Engineer: The target is a bacterial YdhG-like domain-containing protein: MGVFCYDGFMQKYKTVEEFVNDLNDDKQSQVGMLRDLILSTEPQLEEHIKWNAPSYVLDGEDRITFNLMNKEGVVKLVLHMGATRKEDKKGTPLMQDESGLIEWSSDIRGMITFNSSTNISSNATSLKKIIKDWLAIPSLI

The starting minibinder is: QPSPLQQLIREVDRNRRRLTRRQVMRMYREFFREFLGEDLSDDDLEFFIRMQDDYVDELADDEEEQ

Analyst: Every structure and every effect on binding here comes from computation, not from an experiment.

Engineer: Is the binder swap Ser3Asn an upgrade over our baseline, the starting design?

Analyst: No, it's predicted to be a sideways move. Ser3, in the binder's opening loop, only grazes the target's Met10 and Met69. Asparagine rests against that Met69, while binder Gln7 eases away from target Asp7. We keep serine.

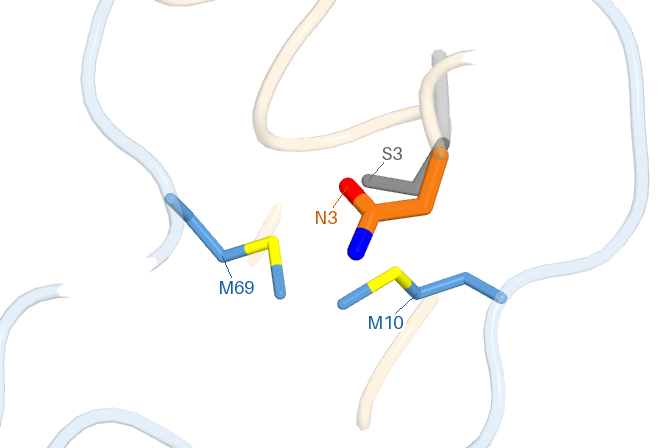
Ser3Asn, with the old side chain gray, the new one orange, and target Met10 and Met69 blue. In every panel, a dashed line is a polar contact in that particular model; the discussion ignores those that don't recur across predictions.

Engineer: If we swap in Leu40Lys, does the binder hold onto the target any differently?

Analyst: Yes, it's predicted to lose hold. The binder's loop residue Leu40 lies against target Trp51, which lysine hardly reaches. A flexible, charged side chain is probably poorer cover for that aromatic ring, so leucine stays.

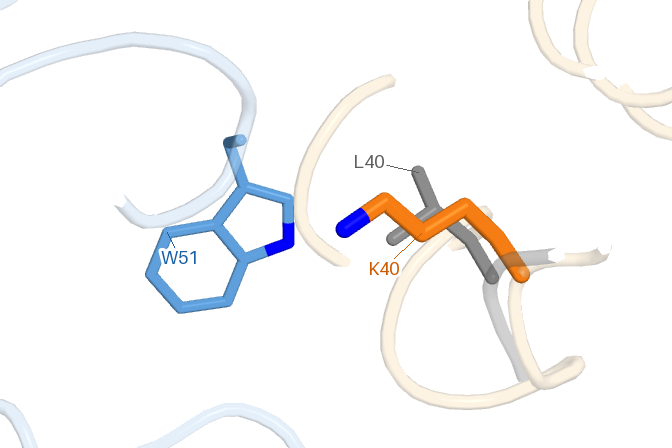
Leu40Lys beside target Trp51.

Engineer: Say we engineer Leu36Phe into the binder. Gain, loss, or no real change in binding?

Analyst: No real change is predicted. From binder helix 2, Leu36 meets target Met10, Lys12 and Asn52. The larger phenylalanine also reaches target Phe9 and Gln11, but binder Pro4 and Leu5 lose contacts with that same loop, perhaps offsetting this. The baseline stands.

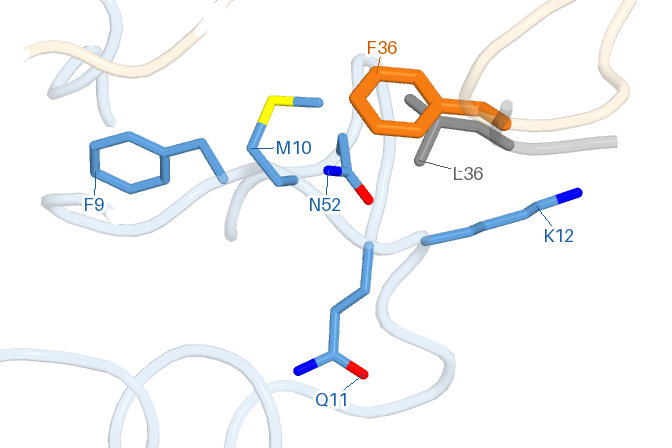
Leu36Phe with target Phe9, Met10, Gln11, Lys12 and Asn52.

Engineer: Is Arg10Leu an upgrade over the baseline?

Analyst: No, the prediction is a sideways move. Arg10, in binder helix 1, leans on target Lys71 and hydrogen-bonds to its backbone. Leucine keeps the contact without the bond, suggesting that the bond contributes little. Arginine remains.

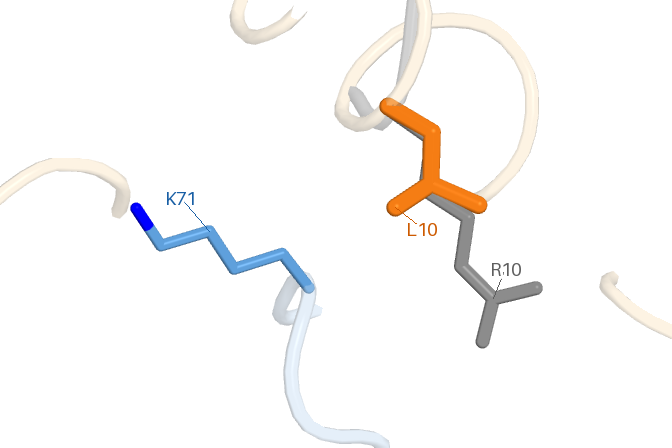
Arg10Leu next to target Lys71.

Engineer: With Gln7Leu swapped in, does the binder hold on any differently?

Analyst: Not really; the modelled hold is the same as before. Gln7, also in binder helix 1, touches target Asp7 and hydrogen-bonds to its backbone. Leucine finds no lasting partner, and binder Leu8 leaves target Tyr6. Those contacts appear dispensable, but the swap isn't carried forward.

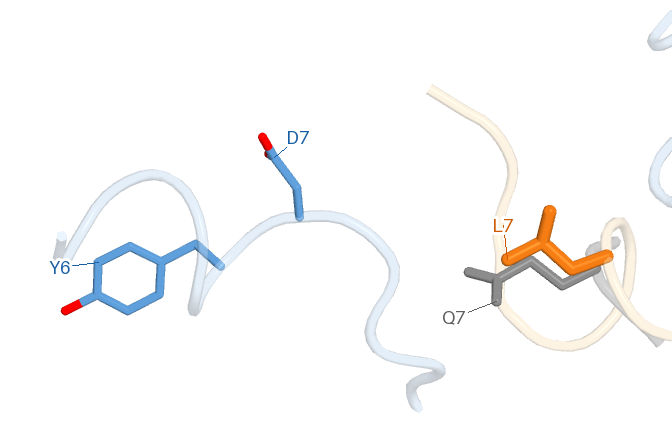
Gln7Leu with target Tyr6 and Asp7.

Engineer: Say we put in Asp53Ile. Gain, loss, or no real change?

Analyst: A predicted loss. Asp53, in a binder loop, forms a salt bridge with target Lys71, which uncharged isoleucine cannot do. The binder shifts position, bringing Ile53 and its own Leu5, Gln6 and Ile9 against target Tyr6, while its Pro4 loses contacts there. The bridge may help set the binder's orientation, and we keep it.

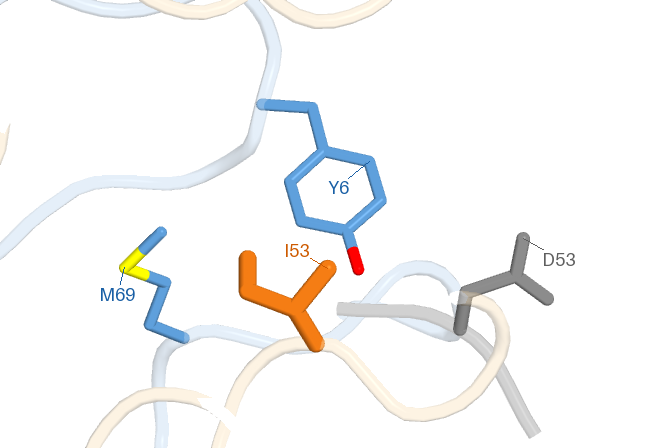
Asp53Ile with target Tyr6 and Met69, the old binder laid onto the new pose.

Engineer: Is Phe32Trp an upgrade for binding?

Analyst: Yes, it's a predicted upgrade, and it joins the baseline. Both rings reach from binder helix 2 to target Trp51. Elsewhere, binder Asp57 settles against target Lys89, while binder Pro4 and Leu5 give up some contacts. Tryptophan's broader ring may fit its aromatic partner better, though the contacts alone don't establish that.

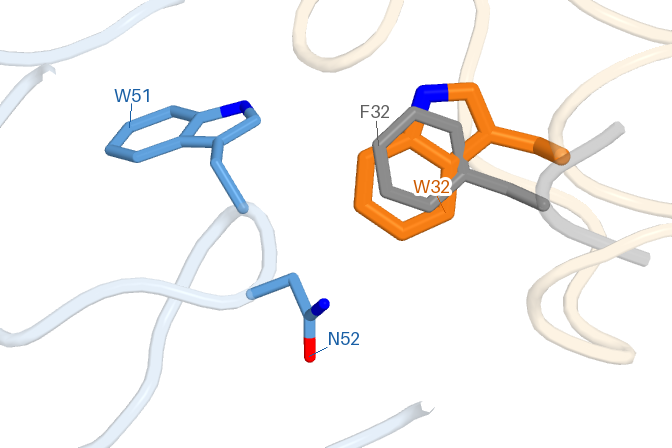
Phe32Trp beside target Trp51 and Asn52.

Engineer: If we swap Leu36Tyr into that baseline, does the hold change?

Analyst: Not really; it's computed to be about the same. Tyrosine keeps leucine's contacts with target Gln11, Lys12 and Asn52, drops Met10, and hydrogen-bonds to the target's Asn52 and Phe9 backbone. Those bonds may only repay the cost of taking polar groups out of water. Leucine stays.

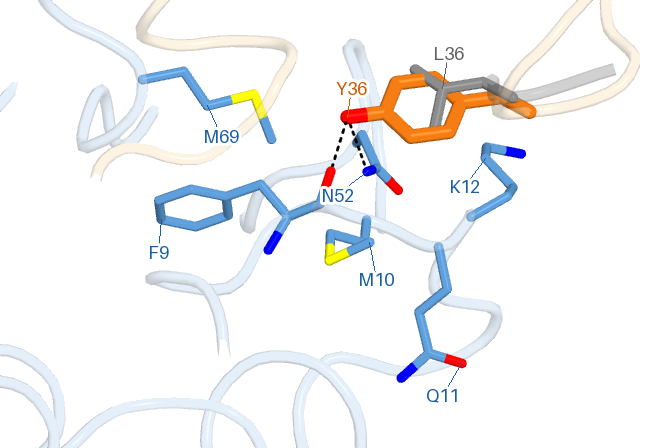
Leu36Tyr among target Phe9, Met10, Gln11, Lys12, Asn52 and Met69.

Engineer: Suppose we make Gln52Asn. Gain, loss, or no real change?

Analyst: No real change in predicted binding. Gln52, in binder helix 3, only skims target Asn67, Met69 and Asn70, and the shorter amide does likewise. The baseline keeps glutamine.

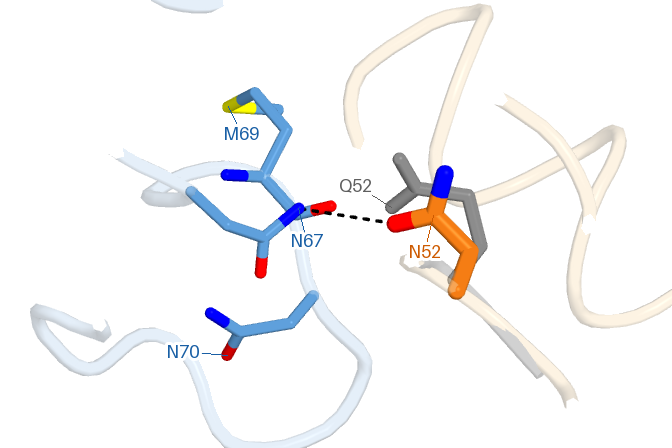
Gln52Asn near target Asn67, Met69 and Asn70.

Engineer: Is Asp44Tyr an upgrade over the baseline?

Analyst: No, it's a large predicted downgrade. Asp44, in binder helix 3, forms a salt bridge with target Lys50, lies against target Trp51 and makes a backbone hydrogen bond to it. Tyrosine touches both residues and keeps the backbone bond, but loses the bridge; binder Asp43 also parts from target Ala83. The missing charge is a likely cause, perhaps along with the added bulk. We keep aspartate.

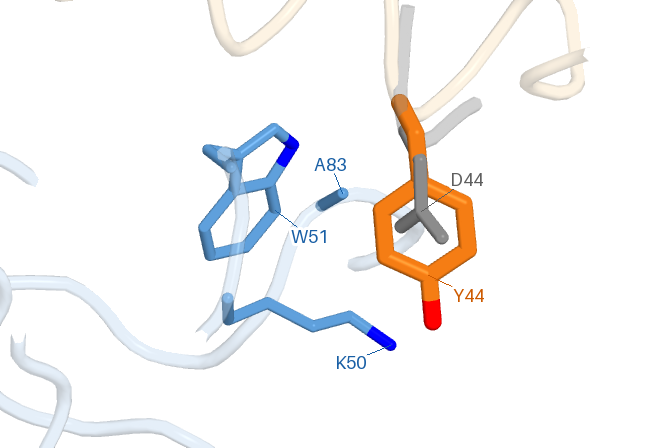
Asp44Tyr with target Lys50, Trp51 and Ala83.

Engineer: Does the binder hold on any differently with Leu36Glu?

Analyst: Yes, it's expected to lose hold, so leucine remains. Leucine's contacts with target Met10, Gln11, Lys12 and Asn52 dwindle to a faint touch on Lys12, with no salt bridge despite the opposite charges. Since leucine, phenylalanine and tyrosine fare alike, this spot seems to prefer a bulky, largely nonpolar side chain.

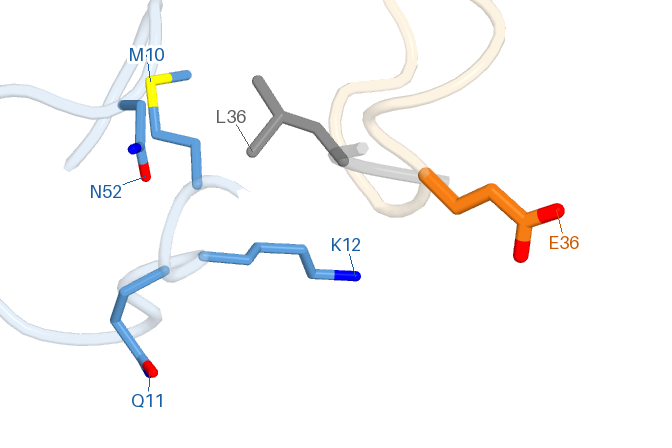
Leu36Glu with target Met10, Gln11, Lys12 and Asn52.

Engineer: Say we engineer in Tyr55Gly. Gain, loss, or no real change?

Analyst: A predicted gain, and the baseline now carries it alongside Phe32Trp. Neither residue, in binder helix 4, keeps in contact with the target. The new contacts arise in binder helix 1: Pro4 meets target Gly8, while Gln6 and Gln7 hydrogen-bond to the target backbone at Asn70 and Asp7, respectively. Removing the ring may let the binder settle differently, but no direct contact explains the result.

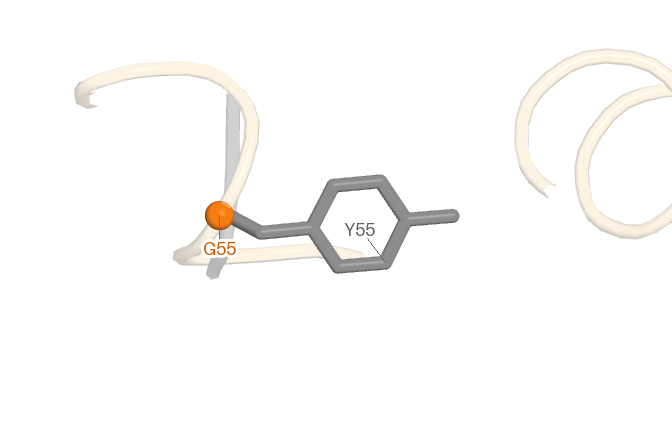
Tyr55Gly, with no target residue close enough to be drawn.

Engineer: Is Phe35Asn an upgrade on that baseline?

Analyst: No, it's a sideways move in the prediction. Phe35, in binder helix 2, nestles against target Tyr6 and Met10, which the small, polar asparagine scarcely reaches. Binder Gln7 picks up target Phe4, but it's unclear why losing the ring costs so little. Phenylalanine stays.

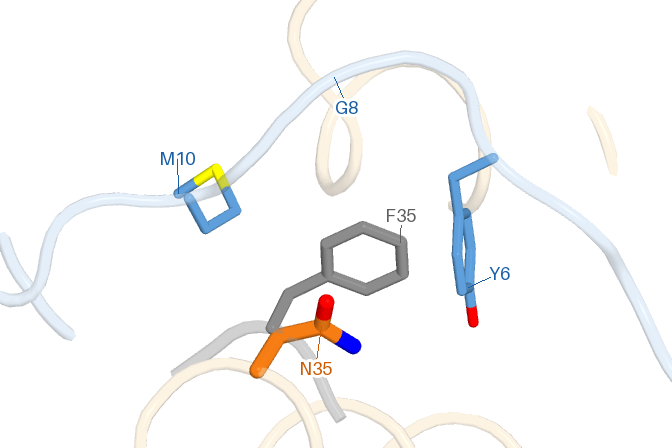
Phe35Asn with target Tyr6, Gly8 and Met10.

Engineer: If we swap Ser3Asn into the current baseline, is the hold any different?

Analyst: Not really; the predicted hold is much as before. Serine now has no regular target partner, and asparagine just brushes target Phe9, Met10 and Met69. Binder Gln7 and Leu8 lose target Asp7 and Tyr6, respectively, at no evident cost. We keep serine.

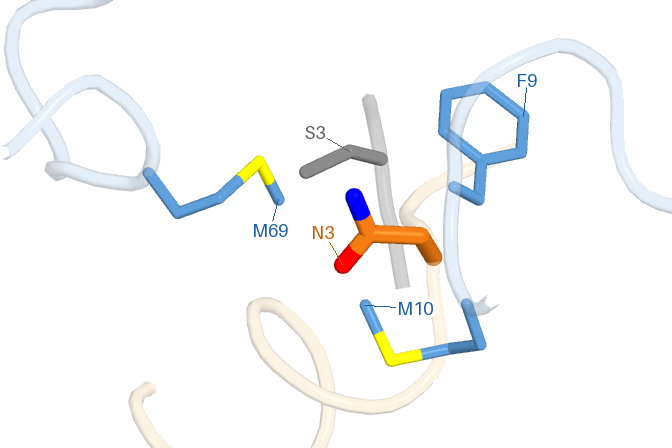
Ser3Asn near target Phe9, Met10 and Met69.

Engineer: Suppose we introduce Pro2Leu. Gain, loss, or no real change?

Analyst: No real change is expected. Pro2, in the binder's opening loop, has only a glancing contact with target Asp7, and leucine makes no lasting one. Its hydrophobic side chain apparently finds nothing to cover. The baseline stands.

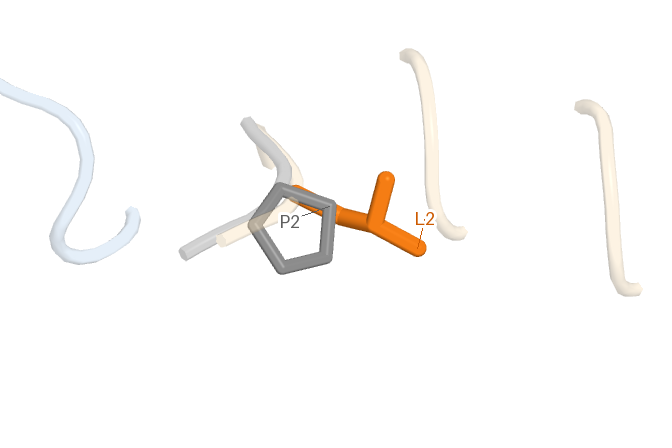
Pro2Leu, with no target residue near enough to show.

Engineer: Is Gln52His an upgrade over the baseline?

Analyst: No, it's a predicted downgrade, so glutamine stays. Where glutamine only skims the target, histidine hydrogen-bonds to the target's Met69 backbone, and binder Met51 gains a backbone bond to target Asn67. Binder Gln7 and Leu8 lose contacts, but the same losses are harmless with Ser3Asn, so the contacts don't explain this. With asparagine tolerated here, the rigid ring may simply fit less well than an amide.

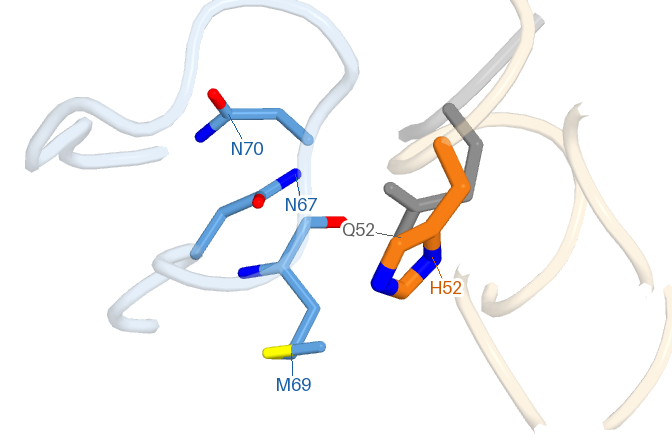
Gln52His near target Asn67, Met69 and Asn70.

Engineer: Which design comes out best across the trials?

Analyst: The one carrying Phe32Trp and Tyr55Gly, which has a confidently modelled interface and is predicted to bind better than the start: QPSPLQQLIREVDRNRRRLTRRQVMRMYREFWREFLGEDLSDDDLEFFIRMQDDGVDELADDEEEQ

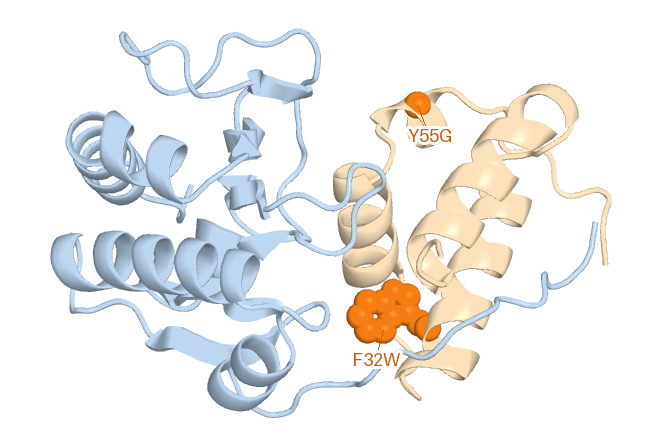
The whole final complex, target pale blue and binder pale orange, with the changed binder residues Trp32 and Gly55 as orange spheres.

Engineer: So what does this target want from a binder?

Analyst: The predictions favor aromatic and nonpolar side chains around target Trp51, supplied by binder Trp32, Phe47, Phe48 and Met51. Of those, only position 32 is varied, and tryptophan beats phenylalanine. They also favor acidic residues facing the target's lysines: binder Asp44 opposite Lys50 above all and, in the starting design, binder Asp53 opposite Lys71. The salt bridges from binder Asp13, Glu38, Arg50, Asp54 and Asp57 are modelled but untested by swaps.

Binder position 36 suits leucine or an aromatic ring, and position 55 does better with glycine than tyrosine, apparently indirectly. The swaps at binder positions 2, 3, 7, 10 and 35 make little difference. The predictions argue against replacing the binder's Asp44 or Asp53 with bulky, uncharged residues, putting charges in place of its Leu36 or Leu40, or using histidine at its position 52, even though that adds hydrogen bonds.